The binder covers a mostly helical surface of its target, a CXXX repeat peptide modification system protein from Clostridium, where leucines and aromatic side chains lie among charged ones. It is a 64-residue minibinder with two helices.

Target sequence: MHKKILVKIKNEETNIIQNLYDKIYYLKQLESLFNKDEENWFKTKLSQDFDDIDKSISNWWQDITSKYNLDNTIIEKYYLSFEDSTIYLTN

Starting binder: SSEEVQELLREIQKVLEAIRRLRAALAEAEAAEHSSEDREEFYRALRALLRALFQLIEEFIKLV

A model of the two together, with the target as the first chain:
């Protein structure tokens, strides 16, 4: 795999999106407690919470690419390292 | 905190298992043709457990 450094962002900016991924992790743990036939009770509520987080992540990438003058049409090729707060371009 | 999240998951699990036991008991009561009054008591208990479950889930979502 080949990665190129694009930009180092602020740690507080990394913390925001890292917290969003933490929420997804905890919501998936909650979801795993339910049997498949029980999912109907919460499918709309849990699905909405996941959708809200996905929108927040998408908005974060839009905000970051705008702030740091990055091409927002190829966001799927960007990788944020939480360890060094650095956005890389991947192939 | 991670410890608070895990405690809520355990509480949610306990309520969910109580709901499963009550649903099984209700299914047996229906097969045995219990009175509608007996079945209504089961439905009231189930509704209370579901309310408790939803309150715990809302607390969990706020915590995370």
């Amino acid at each position: 795999m080949h990665k190129k450094i694009l930009v180092k962002i602020k740690n507080e900016e990394t913390n925001i999106i890292q917290n969003l991924y933490d929420k997804i992790y905890y919501l998936k743990q909650l979801e795993s407690l339910f049997n498949k036939d029980e999912e109907n009770w919460f499918k709309t509520k849990l699905s909405q919470d996941f959708d809200d987080i996905d929108k927040s992540i998408s908005n974060w990438w839009q905000d970051i690419t705008s702030k740091y003058n990055l091409d927002n049409t190829i966001i799927e090729k960007y990788y944020l390292s939480f360890e060094d707060s650095t956005i890389y371009l991947t192939n | 905190s991670s410890e608070e999240v895990q405690e809520l998951l355990r509480e949610i699990q306990k309520v969910l298992e109580a709901i499963r036991r009550l649903r099984a008991a209700l299914a047996e009561a229906e097969a045995a043709e219990h009175s509608s009054e007996d079945r209504e008591e089961f439905y009231r208990a189930l509704r209370a457990l579901l309310r408790a479950l939803f309150q715990l889930i809302e607390e969990f979502i706020k915590l995370v």

Every structure and binding outcome here is computed rather than measured. Each variant is made from the current lead, the best design so far, and compared with it. Residues belong to the binder unless marked as the target's.

Does L9Y with L16Y and I61R give a stronger binder, a weaker binder, or no change?

Result: A weaker binder is predicted. In helix 1, Tyr9 trades target Leu30 for Leu33, while Tyr16 hydrogen-bonds to target Glu38 but gives up leucine's packing on target Leu33 and Trp41. In helix 2, Arg61 pairs with target Asp49 but sits near the like charge of target Lys45. Arg20 also loses its hydrogen bond and salt bridge. These costs may outweigh the gains, and the starting design remains the lead.

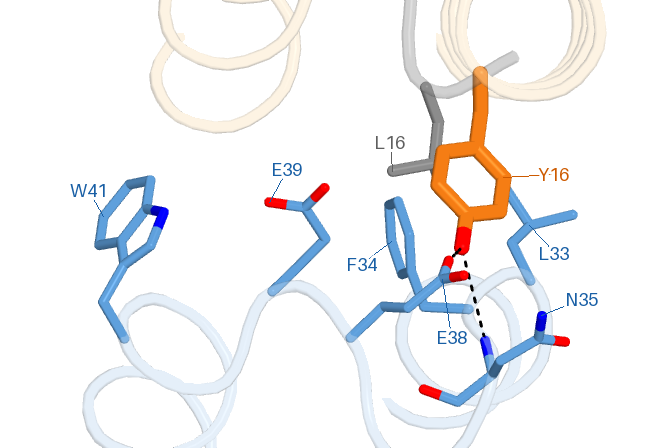
L16Y near target Leu33, Phe34, Glu38 and Trp41, with the old side chain gray, the new one orange and target residues blue. The close-ups each come from a single predicted structure, whose polar contacts are dashed; a bond that most other predictions lack is treated as absent in the text.

Would L16F with L53D and I57L disrupt binding?

Result: Yes, predicted binding is severely disrupted, with no reliable pose. Leu16 and Leu53 both rest on target Trp41 in the lead, and Ile57 on target Leu30. Burying aspartate's charge there is a plausible cause, though it is not tested alone.

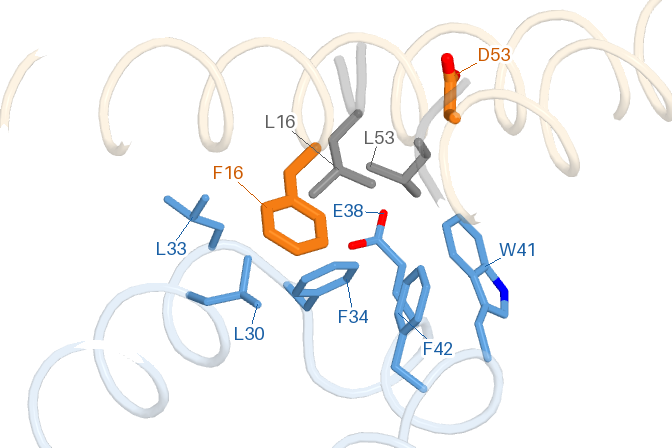
L16F and L53D laid onto the lead's pose, near target Phe34, Trp41 and Phe42.

In which direction does F54K with F60I and I61L shift affinity?

Result: Upward; predicted affinity rises, and this becomes the current lead. All three sit in helix 2. Leu61 settles against target Lys45, which isoleucine only grazes. Ile60 gives up phenylalanine's packing on target Tyr26, and position 54 has no lasting contact either way. Elsewhere, Ser2 gains a hydrogen bond to target Tyr26 and Arg23 a salt bridge to target Glu39, so a shift in overall fit may contribute.

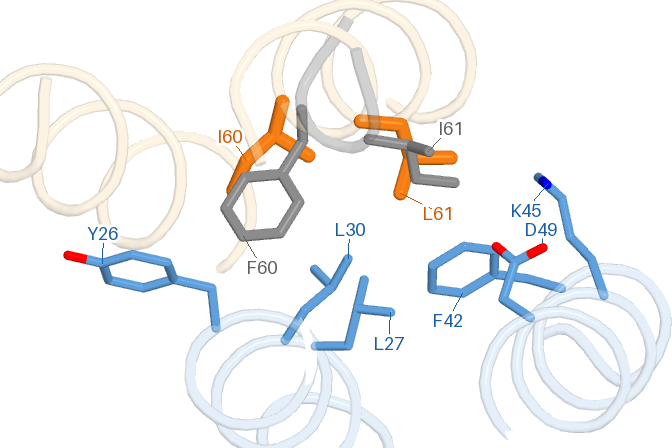
I61L and F60I near target Tyr26, Leu30, Lys45 and Asp49.

How would you characterise the binding outcome of L9Y with I12F and V64I?

Result: Greatly impaired binding is predicted. In the lead, Leu9 and Ile12 share target Leu30 and Leu33, while the terminal Val64 meets target Lys23, Tyr26 and Leu27. Three larger side chains may crowd these spots, but there is no dependable pose to check.

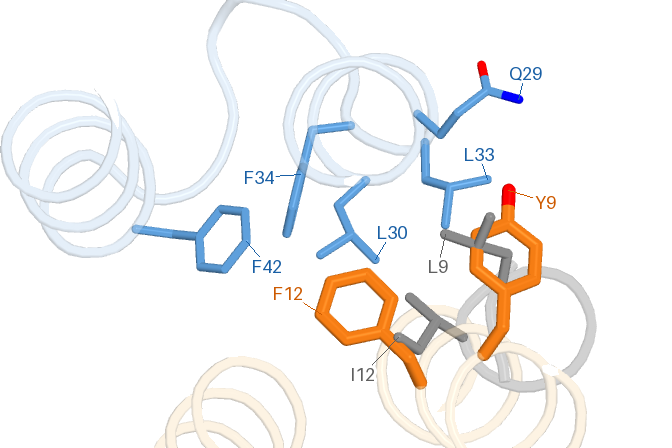
I12F and L9Y near target Gln29, Leu30 and Leu33.

True or false: would V5I with Q13L and K54F boost affinity?

Result: False; predicted affinity falls steeply, and the binder's placement becomes uncertain. In the lead's first helix, Val5 touches target Tyr26 and Gln13 touches target Leu33. K54F simply restores the starting residue. The contacts do not explain this loss.

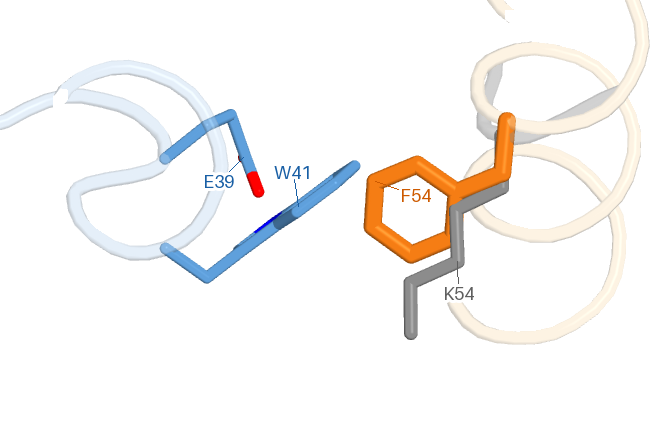
K54F laid onto the lead's pose, near target Glu39 and Trp41.

Does L50Q with I57S improve complementarity at the interface?

Result: Yes, modelled binding improves greatly, and both helix 2 substitutions are carried forward. Where Leu50 only brushes target Glu39, Gln50 hydrogen-bonds to it and lies against target Trp41. Ser57 loses isoleucine's contact with that tryptophan, keeps target Phe42 and hydrogen-bonds to target Lys45. Leu53 now reaches both rings. The polar groups seem to suit the charged rim of this aromatic patch, and the small serine may let the helix sit closer.

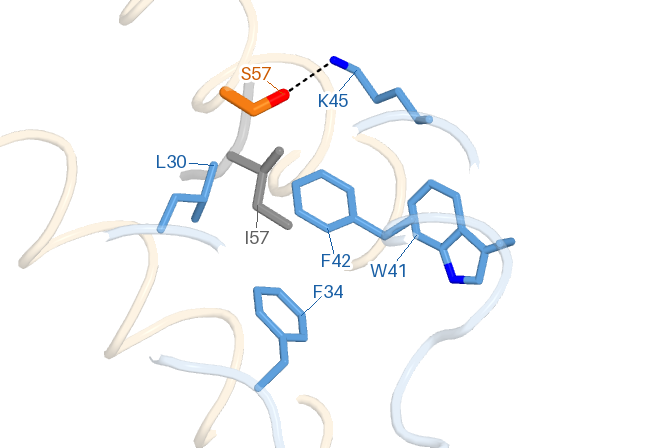
I57S near target Trp41, Phe42 and Lys45.

Where does L9H with I12L and A45R belong: stronger binder, weaker binder, or no change?

Result: A stronger binder is predicted, and it becomes the current lead. His9 leaves leucine's partners, target Gln29 and Leu30, for target Tyr26, where its polar ring supplies both packing and a hydrogen bond. Leu12 keeps the contact with target Leu30, and position 45, in helix 2, still has no steady partner. Ile60 now meets target Tyr26, and the Leu61 backbone bonds to target Lys23. His9 is a tempting explanation, but its effect is not isolated.

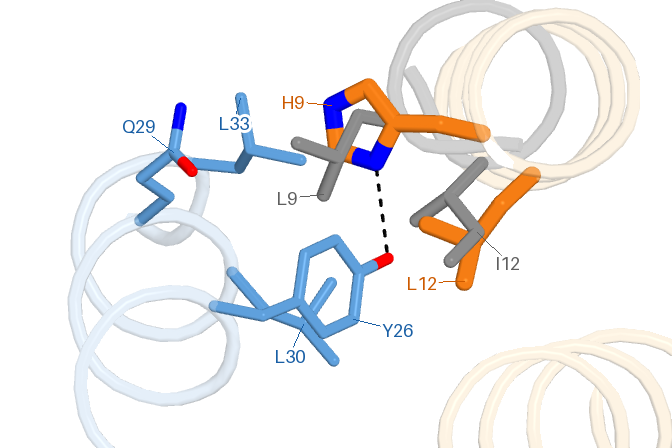
L9H and I12L near target Tyr26, Gln29 and Leu30.

Would R23Y with Q50W and S57L disrupt binding?

Result: Yes, binding is predicted to suffer badly, and no convincing pose emerges. In the lead, Arg23 and Gln50 engage target Glu39 from opposite helices, and Ser57 bonds to target Lys45. The replacements remove a positive charge and add bulk, probably spoiling this polar network.

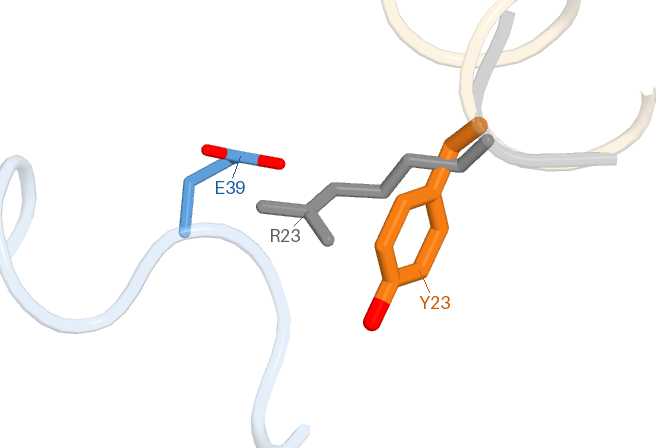
R23Y laid onto the lead's pose, near target Glu39.

Which way does L16Y with I19V move affinity?

Result: Downward; predicted affinity drops sharply, leaving the pose unresolved. The lead's Leu16 nestles against target Leu33 and Phe34, while Ile19, a turn along helix 1, only skims target Glu39. Tyrosine may be too large for leucine's place, though valine could share the blame.

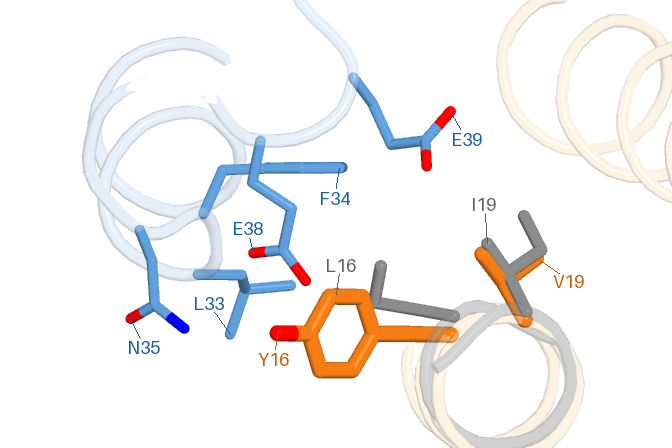
L16Y and I19V laid onto the lead's pose, near target Leu33, Phe34 and Glu39.

What is the binding outcome of Q50R with I60Y and V64S?

Result: Modelled binding is heavily impaired, with no trustworthy pose. In the lead, Ile60 and Val64 both lean on target Tyr26, and a bulkier tyrosine and a small polar serine may fit it poorly. Arg50 could in principle replace glutamine's bond to target Glu39, but it does not rescue the combination.

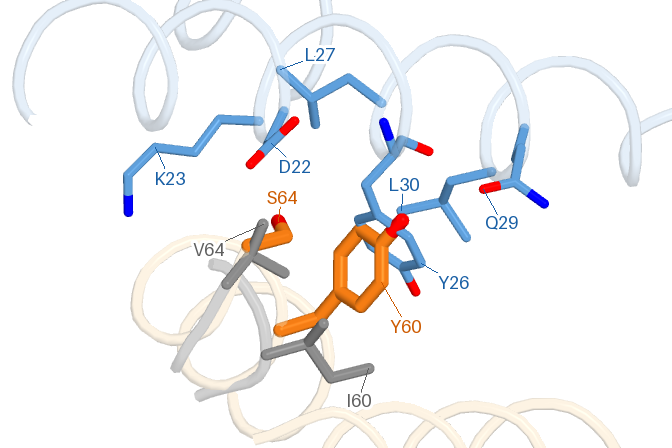
V64S and I60Y laid onto the lead's pose, near target Asp22, Lys23 and Tyr26.

Is it true or false that R20M with S57T and E58D would boost affinity?

Result: False; computed affinity goes far down. Met20, in helix 1, loses arginine's salt bridge to target Glu38 and its hydrogen bond to the backbone of target Leu33. Thr57 touches target Lys45 without serine's hydrogen bond. Asp58 turns glutamate's packing on that lysine into a salt bridge, but lies near the negative target Asp49. The lost polar bonds likely count for more than the new ones.

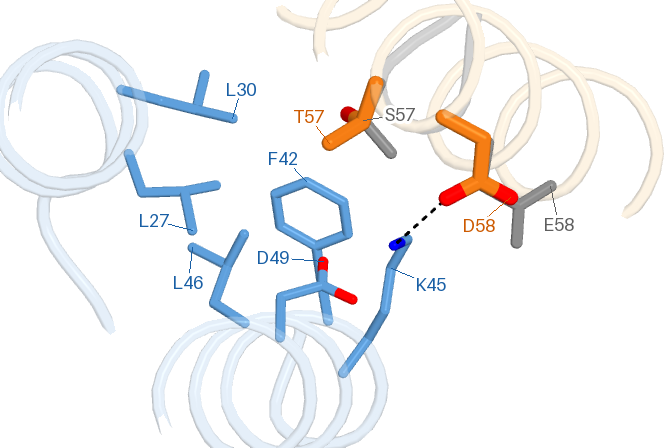
S57T and E58D near target Phe42, Lys45 and Asp49.

Does I19V with K62A improve the fit to the target?

Result: No, predicted binding worsens greatly, and the pose is uncertain. The lead's Ile19 hardly reaches target Glu39, and Lys62, late in helix 2, hardly reaches target Lys23, so contacts explain little. Valine's weaker preference for helices, or the lost positive charge, might matter.

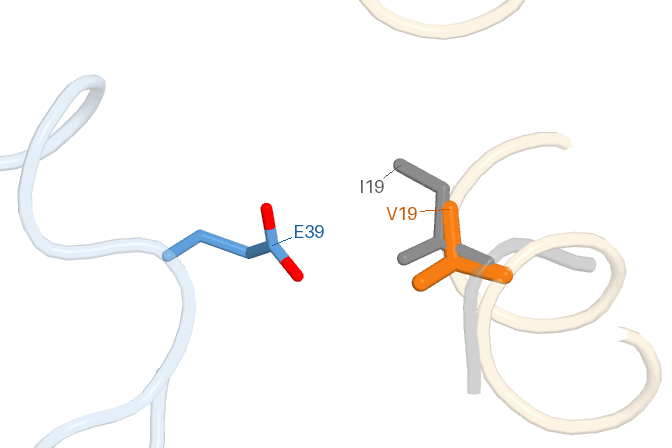
I19V laid onto the lead's pose, near target Glu39.

Does L12D with Q13R make a stronger binder, a weaker binder, or no difference?

Result: A much weaker binder is predicted, with no settled placement. The lead's Leu12 sits against target Leu30, whereas Gln13 only grazes target Leu33. Aspartate is the likelier culprit, since a carboxylate sheds water at a cost that a leucine partner cannot repay.

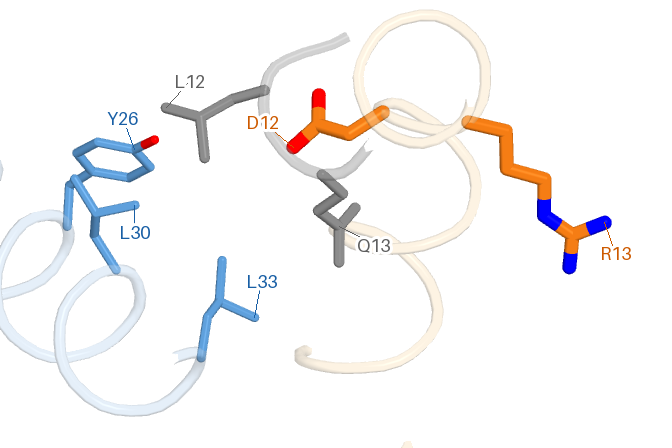
L12D and Q13R laid onto the lead's pose, near target Leu30 and Leu33.

Would H9E with I60K disrupt binding?

Result: Yes, a severe loss is predicted, without a reliable pose. His9 and Ile60 approach target Tyr26 from different helices in the lead. Flexible, charged side chains are probably poor substitutes for a ring and a hydrocarbon against this tyrosine.

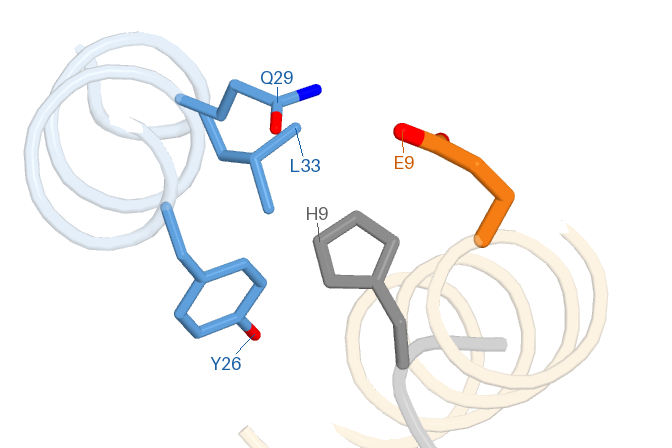
H9E laid onto the lead's pose, near target Tyr26 and Gln29.

In which direction does L12V with K54A and E58R shift affinity?

Result: Downward; predicted affinity drops a long way. Val12 keeps target Leu30 and adds target Leu33, and Ala54 still touches target Trp41. However, positions 54 and 58 both let go of target Lys45, while His9 and Ile60 lose target Tyr26. New packing elsewhere apparently cannot compensate.

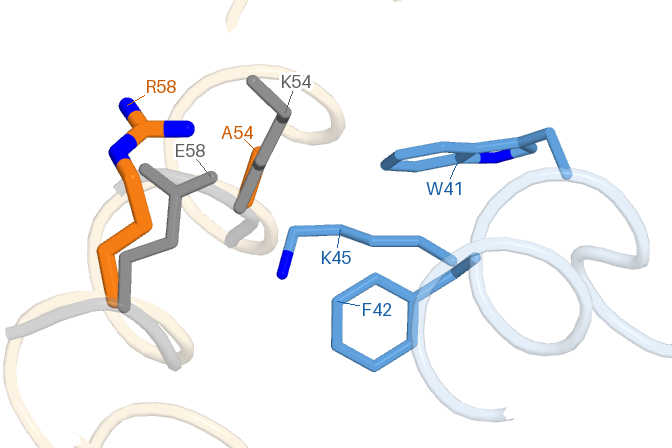
K54A and E58R near target Trp41, Phe42 and Lys45.

How would you describe binding after R23Y with Q50I?

Result: It is strongly impaired in the prediction, and no clear pose is found. Tyrosine cannot reproduce the Arg23 salt bridge to target Glu39, nor isoleucine the Gln50 hydrogen bond. With Ser57 retained this time, the loss suggests that the partners of that glutamate matter.

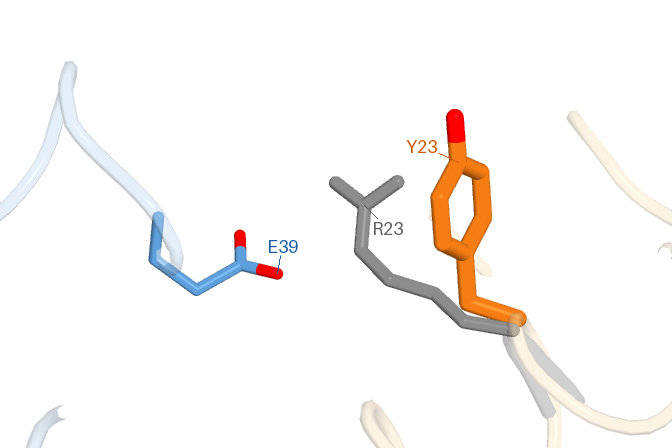
R23Y laid onto the lead's pose, beside target Glu39.

True or false: would L16D with I60D boost affinity?

Result: False; expected affinity plunges, and the binder cannot be placed reliably. The lead's Leu16 covers target Leu33 and Phe34, and Ile60 meets target Tyr26. Short, charged aspartates presumably strip hydrophobic packing from both helices.

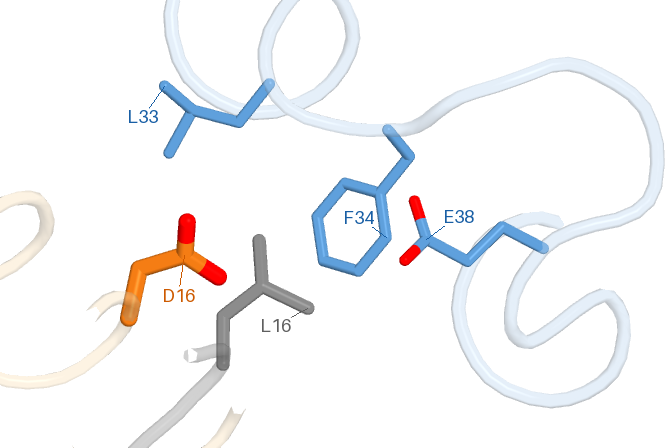
L16D laid onto the lead's pose, near target Leu33, Phe34 and Glu38.

Does R20T with Q50W and I60M improve complementarity?

Result: No, modelled binding is far worse, with the pose in doubt. Threonine lacks the charge and reach that Arg20 offers target Glu38, and tryptophan may crowd glutamine's place by target Glu39 and Trp41. The effect of replacing Ile60 beside target Tyr26 cannot be separated out.

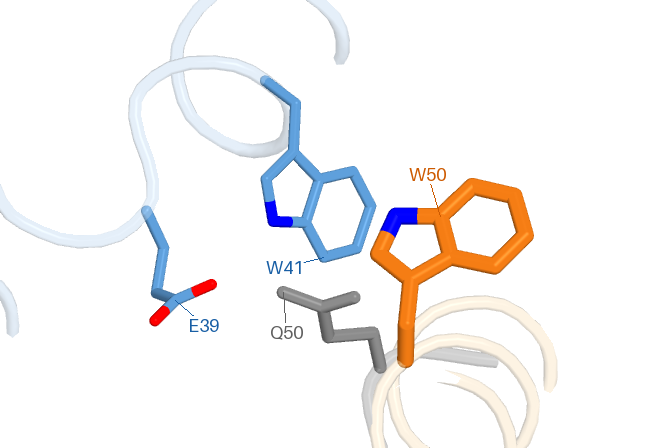
Q50W laid onto the lead's pose, near target Glu39 and Trp41.

The best design overall is the lead established by L9H, I12L and A45R, which also carries L50Q, F54K, I57S, F60I and I61L. It is predicted to bind far better than the start, and its interface is modelled with confidence.

Final binder: SSEEVQELHRELQKVLEAIRRLRAALAEAEAAEHSSEDREEFYRRLRALQRALKQLSEEILKLV

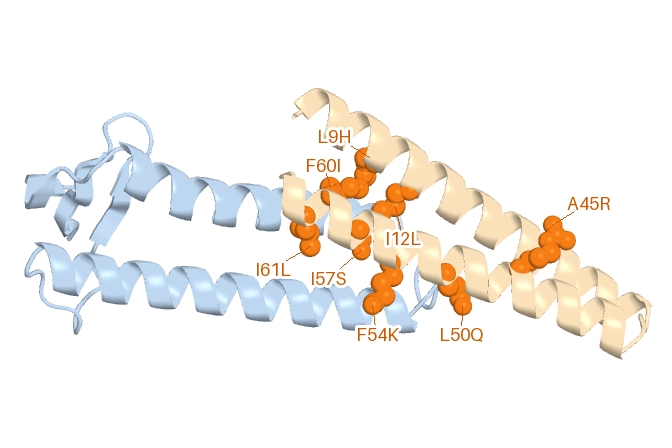
The final complex, with the target pale blue, the binder pale orange and side chains that differ from the start as orange spheres.

The predictions favor medium-sized aliphatic side chains on this target's hydrophobic surface: Leu12 on target Leu30, Leu16 on target Leu33 and Phe34, and Leu53 on target Phe34, Trp41 and Phe42. At one end, His9, Ile60 and Val64 gather around target Tyr26, with Leu61 against target Lys23 and Leu27.

Around this core, they favor matched polar partners: Arg20 for target Glu38, Arg23 and Gln50 for target Glu39, and a small hydrogen-bonding Ser57 for target Lys45, which Lys54 and Glu58 also contact.

They disfavor variants that put charge at 12, 16, 53 or 60, add aromatic bulk at 12, 16 or 50, enlarge Ser57, or remove the arginine at 20 or 23. Because every variant combines substitutions, these preferences are inferred from groups of changes and remain tentative for any one position.